Researcher: The surface this nanobody covers is a patch of strands and neighbouring loops on a multicopper oxidase domain-containing protein.

The target sequence is: MSGQPNRKFDLALTGRRGGNVWTIDGEPYPDANPLSVQPGDHVRVHMVNHSPVVHPMHLHGHFFQVGDAVQDTVLVPQHMGEVTFDFIADNPGDWLFHCHNLYHLDAGMARVITYVQ

The starting binder is: QWQLVESGGGLVQAGGSLRLSCTASGFTFRTAVVGWYRQTAGNEREWVAFINADLWTDYADSVKGRFTISRDNAKNTVYLQMNSLKPEDTAVYYCAASSGSKESLSWGQGTPVTVSS

Here is the predicted structure of the unmutated complex.
């Protein structure tokens, strides 16, 4: 994938000490606002891990590009690790984006990607 | 853009102690995650210690039990207390911080530490 994205999200992956609340950008699901895209958007997602544990981040409904690979899940390393991925918003719907560690998902590490006009 | 300044480095005998400081200017550390790193000539920077805003800490195995990271948000400062120092701890020490999801890591200029045998 080449060119410049027209939709960007910058997300911090965080957790509270004790590990019972996990968030994308400070708000736990389901209180977290959705990430809004338009059909056809070239979306870039940048993540930084503000926690001492790794997060396998998974996007429903789409594959994304990270470096030379195309996949739907990417590990974001602990201790301020950073990952950027890109995808095309070509599948209208509401899709979950979340940590694939089920405990972190259940504790709030998710947001909905929603298509808007 | 905010700046980070390290201080407290110097020459110390093996078995001694030093306390490094990392002070931010232009921003508050309240929500920042901070790491300490070190580098010897000809090598990549090595992660040493991590602290997040919720006081969750982590340490490299080589320093665990000897080094303690702490923060004082009122002083916009993070400390690295280094005890039982060894000649192998000789390096330039850097702090790095991430205060939000939109910025890459900020780095200080470094403070040299020399541990004589």
């Amino acid at each position: 994938m080449s060119g410049q994205p027209n939709r960007k999200f910058d997300l911090a992956l965080t957790g509270r000490r004790g590990g019972n609340v996990w968030t994308i950008d400070g708000e736990p699901y389901p209180d977290a606002n959705p990430l809004s895209v338009q059909p056809g958007d070239h979306v870039r997602v940048h993540m930084v891990n503000h926690s001492p544990v790794v997060h396998p981040m998974h996007l429903h409904g789409h594959f994304f590009q990270v470096g030379d690979a195309v996949q739907d899940t990417v590990l974001v390393p602990q201790h301020m690790g950073e990952v950027t991925f890109d995808f095309i918003a070509d599948n209208p719907g509401d899709w979950l984006f979340h940590c694939h560690n089920l405990y972190h998902l259940d504790a709030g590490m998710a947001r909905v990607i929603t298509y808007v006009q | 853009q905010w700046q980070l300044v390290e201080s407290g480095g110097g020459l110390v005998q093996a078995g001694g102690s030093l306390r490094l400081s990392c002070t931010a200017s232009g921003f508050t550390f309240r929500t920042a995650v901070v790491g300490w790193y070190r580098q010897t000539a000809g090598n990549e920077r090595e992660w040493v210690a991590f602290i997040n805003a919720d006081l969750w800490t982590d340490y490299a195995d080589s320093v665990k039990g000897r080094f303690t990271i702490s923060r004082d948000n009122a002083k916009n400062t993070v400390y690295l207390q280094m005890n039982s120092l060894k000649p192998e701890d000789t390096a330039v020490y850097y702090c790095a911080a991430s205060s939000g999801s939109k910025e890459s890591l900020s780095w200080g200029q470094g403070t040299p530490v020399t541990v004589s045998s």

How do they meet?

Modeller: Numbered sequentially rather than by an antibody scheme, the binder's CDR2 lies against target loops around Arg17, Pro52 and His79, while CDR3 reaches the strands carrying Asp10 and Met80. All structures and binding outcomes here are computed, not measured.

Researcher: Each mutant builds on the parent sequence, the best so far. Would ordering Asp54→Ser in CDR2 give me a better binder?

Modeller: No, the prediction is an equivalent binder, so the parent stands. Asp54 rests against target Arg17 and hydrogen-bonds to its backbone. Serine only grazes that loop, suggesting those contacts are dispensable.

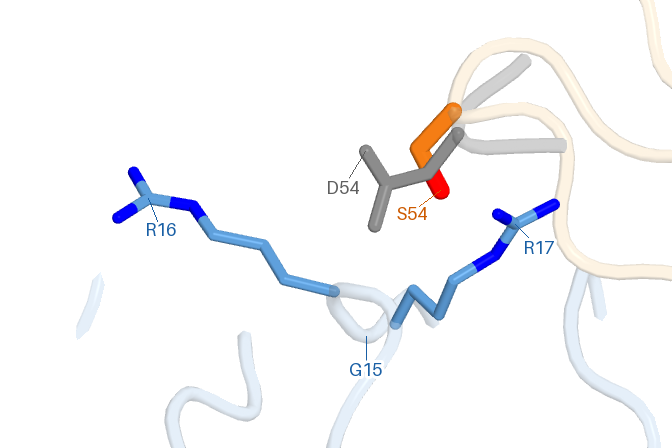
Asp54→Ser is shown with the old side chain gray, the new one orange, and target Gly15, Arg16 and Arg17 blue. In every panel, a dashed line is a polar contact in that particular model; a bond that most other predictions lack is treated as absent in the text.

Researcher: How does Ser104→Lys in CDR3 affect the thermodynamic favourability of binding?

Modeller: It is predicted to be unaffected, and the edit is set aside. Both side chains merely brush target Glu82, despite lysine's complementary charge.

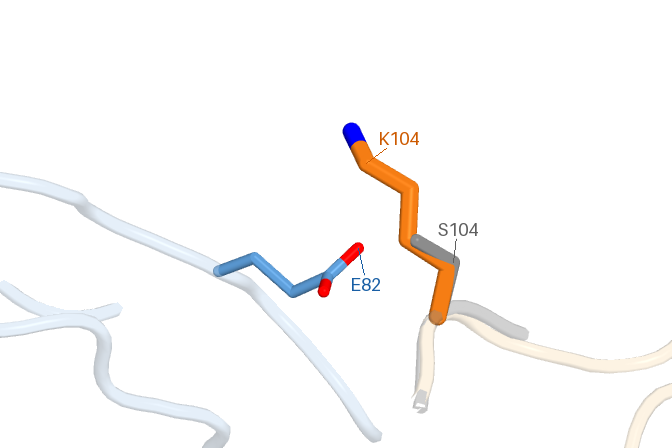
Ser104→Lys is shown beside target Glu82.

Researcher: Would Phe50→Tyr in CDR2 with Ser101→Phe in CDR3 make the binder better?

Modeller: Probably not; the prediction looks worse, so neither is kept. Phe50 lies against target His50, Ser51, Pro52 and His79, while Ser101 hydrogen-bonds to target Asp25 and the Asp10 backbone. The mutant cannot be placed reliably, and neither edit can be blamed alone.

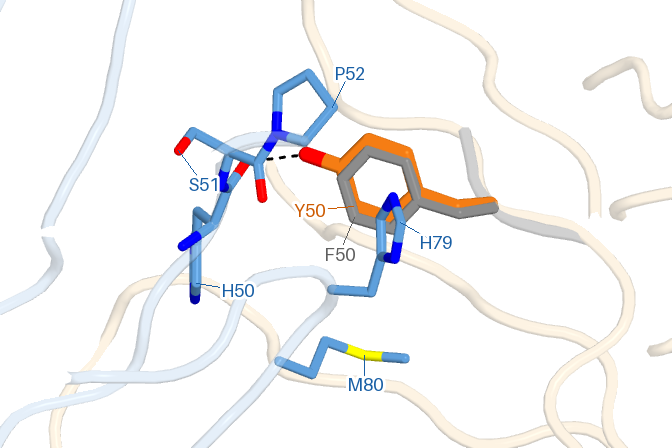
Phe50→Tyr is shown with target His50, Ser51, Pro52, His79 and Met80.

Researcher: Would ordering Asp58→Thr in CDR2 improve on what I have?

Modeller: No, expect an equivalent binder; Asp58 stays. Threonine touches target His79 less but keeps the hydrogen bond to it and the contact with Pro52, so the negative charge seems unnecessary.

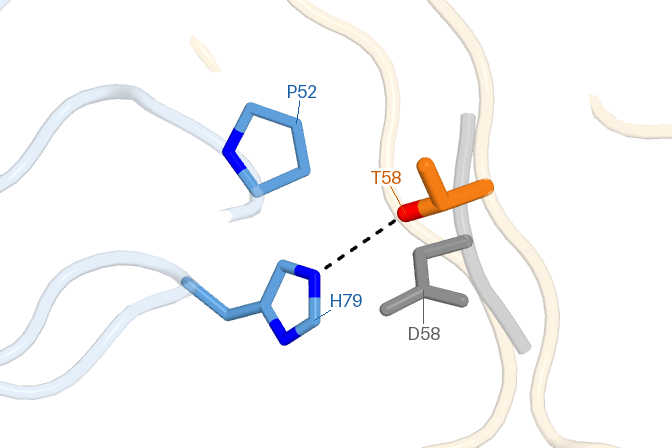
Asp58→Thr is shown with target Pro52 and His79.

Researcher: What does Asp54→Gln do to the favourability of binding?

Modeller: It is about the same in the prediction, so the parent stays. Glutamine gives up target Arg17 and only skims Gly15, while binder Ser101 stops packing against target Asp10. Again, position 54 appears tolerant.

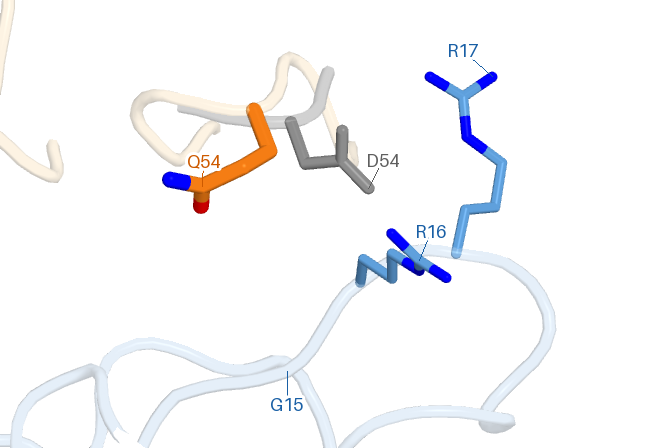
Asp54→Gln is shown with target Gly15, Arg16 and Arg17.

Researcher: Would Phe50→Thr with Asp54→Glu make the binder better?

Modeller: Probably not; predicted binding is far worse, and both are dropped. No dependable pose shows what becomes of the old contacts around target Pro52 and Arg17. The tolerance at binder position 54 makes the lost aromatic ring a suspect, but this mutant does not isolate it.

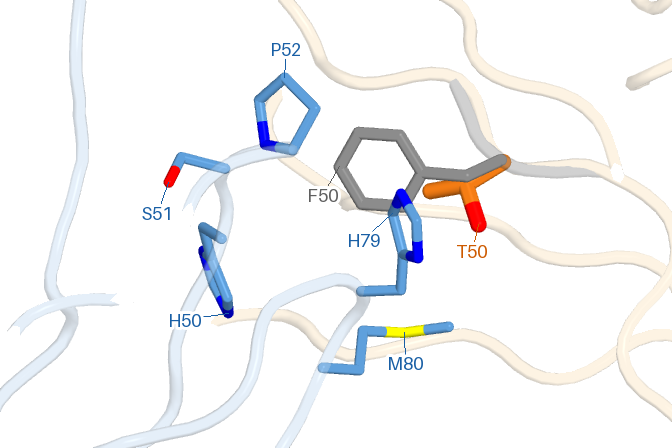
Phe50→Thr is laid onto the parent's pose near target His50, Pro52 and His79.

Researcher: Would ordering Glu103→Val in CDR3 give me a better binder?

Modeller: Yes, a far better one by prediction, and it becomes the parent sequence. Glutamate has no stable target contact, whereas valine settles against target Asp10, Leu11, Ala12 and Val48. Binder Leu105 also reaches Val48, although Ser101 lets go of target Asp10 and Leu11. Valine plausibly covers a largely nonpolar strand patch while removing a negative charge near Asp10.

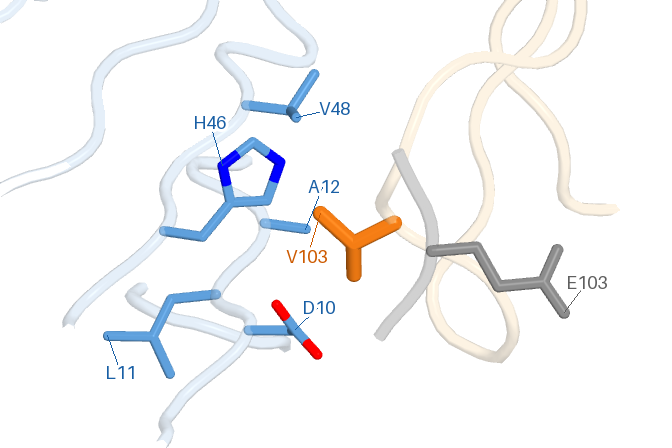
Glu103→Val is shown with target Asp10, Leu11, Ala12 and Val48, the old binder laid onto the new pose.

Researcher: How does Asp58→Ile affect the favourability of binding?

Modeller: It is predicted to go down, so Asp58 stays. Isoleucine still touches target Pro52 but cannot hydrogen-bond to His79, and packing shifts at binder Phe50 and Ser98. Since threonine keeps that bond and is tolerated, a polar partner for His79 seems to matter.

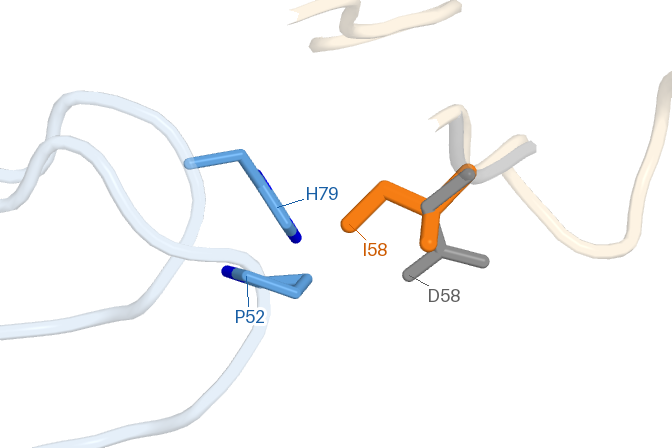
Asp58→Ile is shown with target Pro52 and His79.

Researcher: Would Phe50→Ile make the binder better?

Modeller: Probably not; it is modelled as worse and is dropped. Isoleucine meets target His79 and Met80 but misses His50, Ser51 and Pro52, and binder Trp56 loses target Trp22. A branched chain apparently cannot span what the flat ring covers.

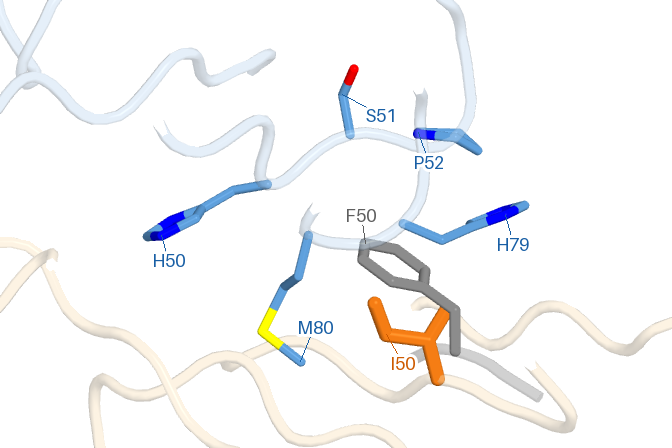
Phe50→Ile is shown with target His50, Ser51, Pro52, His79 and Met80.

Researcher: Would ordering Gly35→Glu in CDR1 get me a better binder?

Modeller: No, a far worse one is predicted, so glycine stays. Gly35 lies just within reach of target Met80. A long, charged side chain may not fit there, though the mutant's pose is too uncertain to confirm that.

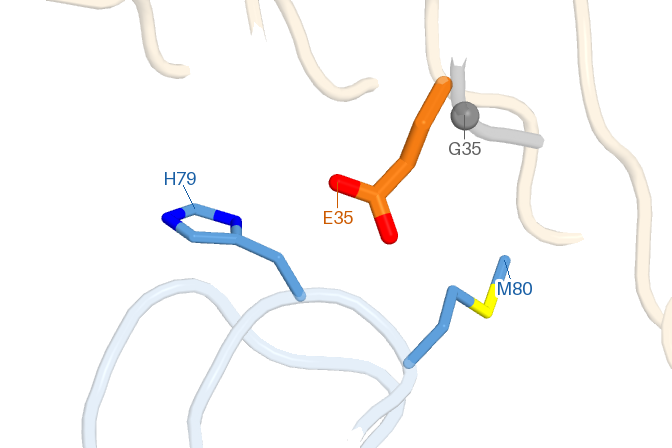
Gly35→Glu is shown with target His79 and Met80.

Researcher: How is the favourability of binding affected by Phe50→Gly?

Modeller: It goes down in the prediction, and the parent stands. Without a side chain, the position has no lasting hold on target His50, Ser51, Pro52 or His79, probably leaving a gap.

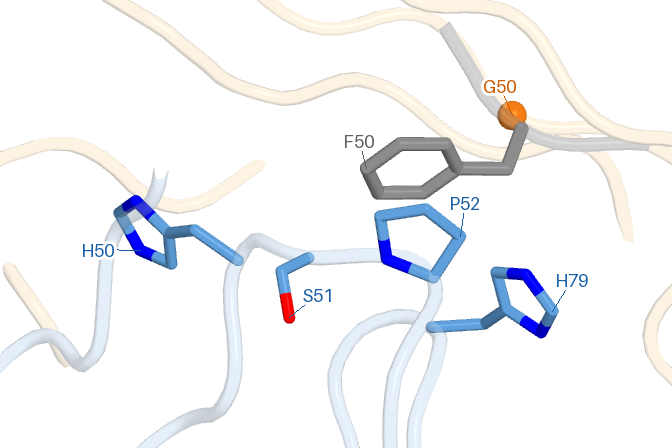
Phe50→Gly is shown with target His50, Ser51, Pro52 and His79.

Researcher: Would Val33→Ala in CDR1 make the binder better?

Modeller: Probably, yes; predicted binding improves, making this the parent sequence. Alanine still touches target His50 and Met80, and binder Asn52 gains hydrogen bonds to the target backbone at Gly15 and His50. Some contacts go, including binder Leu55's backbone bond to target Arg17. The smaller side chain may let CDR2 settle differently.

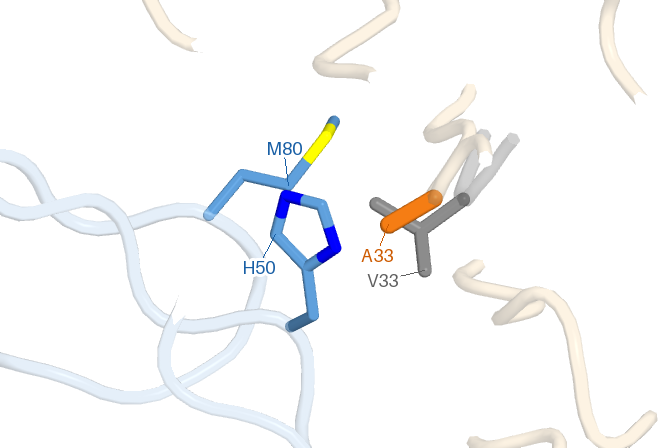
Val33→Ala is shown with target His50 and Met80.

Researcher: On this parent, would ordering Phe50→Ile give me a better binder?

Modeller: No, a worse one is expected again, so Phe50 stays. The ring now spans target His50, Ser51, His79 and Met80, of which isoleucine retains only His79.

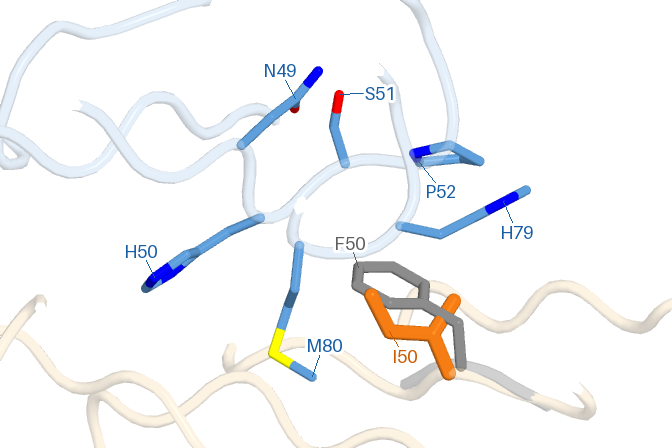
Phe50→Ile is shown with target His50, Ser51, His79 and Met80.

Researcher: What happens to the favourability of binding with Ser98→Met in CDR3?

Modeller: It falls steeply in the prediction, so serine stays. Ser98 hydrogen-bonds to target His50 through both side chain and backbone. Methionine instead lies against target Val48, Met80 and Glu82, while binder Tyr37 and Asn52 lose their bonds to target His79 and Gly15, respectively. The added bulk seems to disrupt a polar network that the new packing cannot replace.

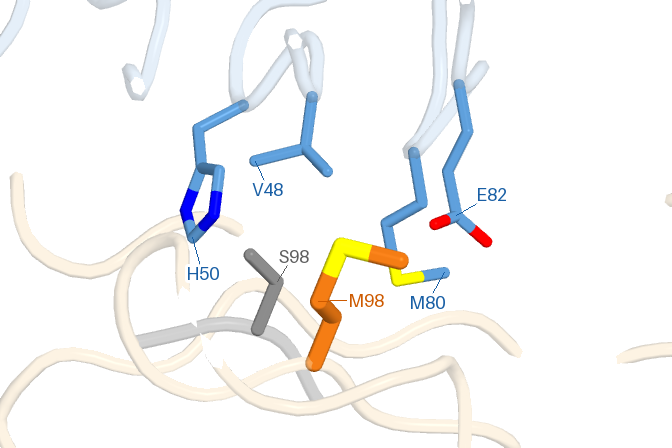
Ser98→Met is shown with target Val48, His50, Met80 and Glu82.

Researcher: Would Phe50→Asn with Leu55→Glu, both in CDR2, make the binder better?

Modeller: Probably not; the prediction looks worse, and neither is kept. Asparagine retains only target His79 from the ring's contacts. Glu55 makes a backbone hydrogen bond to target Arg17, which leucine only grazes. The result fits the other Phe50 replacements, though these edits are not separated.

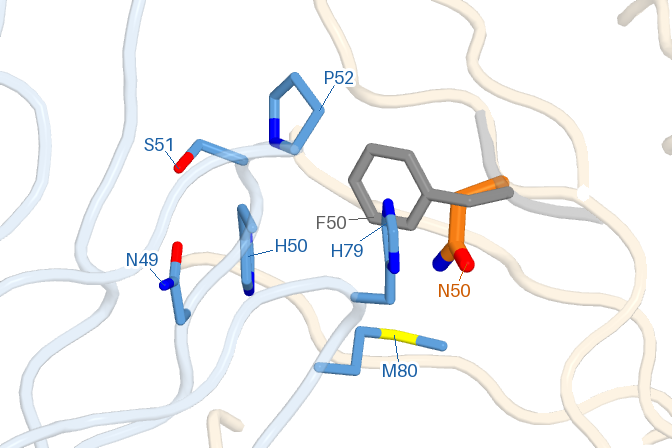
Phe50→Asn is shown with target His50, Ser51, His79 and Met80.

Researcher: Would ordering Gly100→Leu with Ser104→Lys, both in CDR3, give me a better binder?

Modeller: Yes, a better one is predicted, and both are carried forward. Leucine rests against target Asp25, where glycine has no consistent contact. Lysine leans on target His46, which serine only brushes. Longer side chains may cover more surface. Ser104→Lys alone is neutral on an earlier parent, but that does not settle which edit helps here.

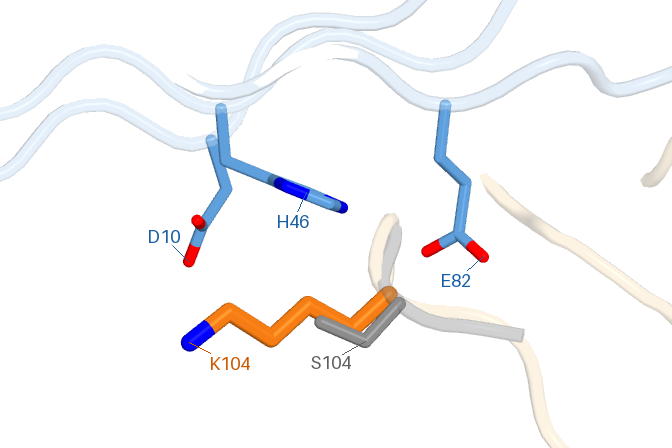
Ser104→Lys is shown with target Asp10, His46 and Glu82.

Researcher: Which design is best overall?

Modeller: The one carrying Val33→Ala, Gly100→Leu, Glu103→Val and Ser104→Lys. It is predicted to bind far better than the start, with a confidently modelled interface.

Its sequence is: QWQLVESGGGLVQAGGSLRLSCTASGFTFRTAAVGWYRQTAGNEREWVAFINADLWTDYADSVKGRFTISRDNAKNTVYLQMNSLKPEDTAVYYCAASSLSKVKLSWGQGTPVTVSS

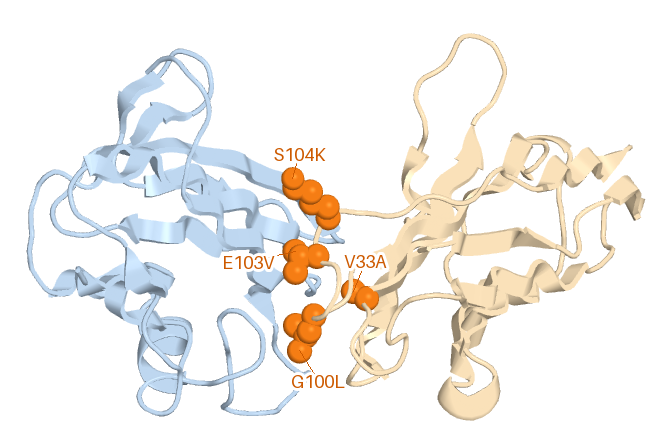
The final complex is shown with the target pale blue, the binder pale orange, and side chains that differ from the start as orange spheres.

Researcher: What does this target want from a binder?

Modeller: The predictions favour a compact nonpolar side chain at binder position 103, over target Leu11, Ala12 and Val48, and phenylalanine at 50, spanning target His50 to His79 and Met80. They favour hydrogen-bonding partners for those histidines: serine at 98 for His50, and aspartate or threonine at 58 for His79. Small residues suit binder positions 33 and 35, and Leu100 with Lys104 helps as a pair.

Binder Trp56, Leu105 and the framework's Tyr37 and Trp47 also line the interface, though no mutant tests them, while position 54 tolerates serine or glutamine. The predictions argue against replacing Phe50, losing the hydrogen bond at 58, or putting glutamate at 35 or methionine at 98.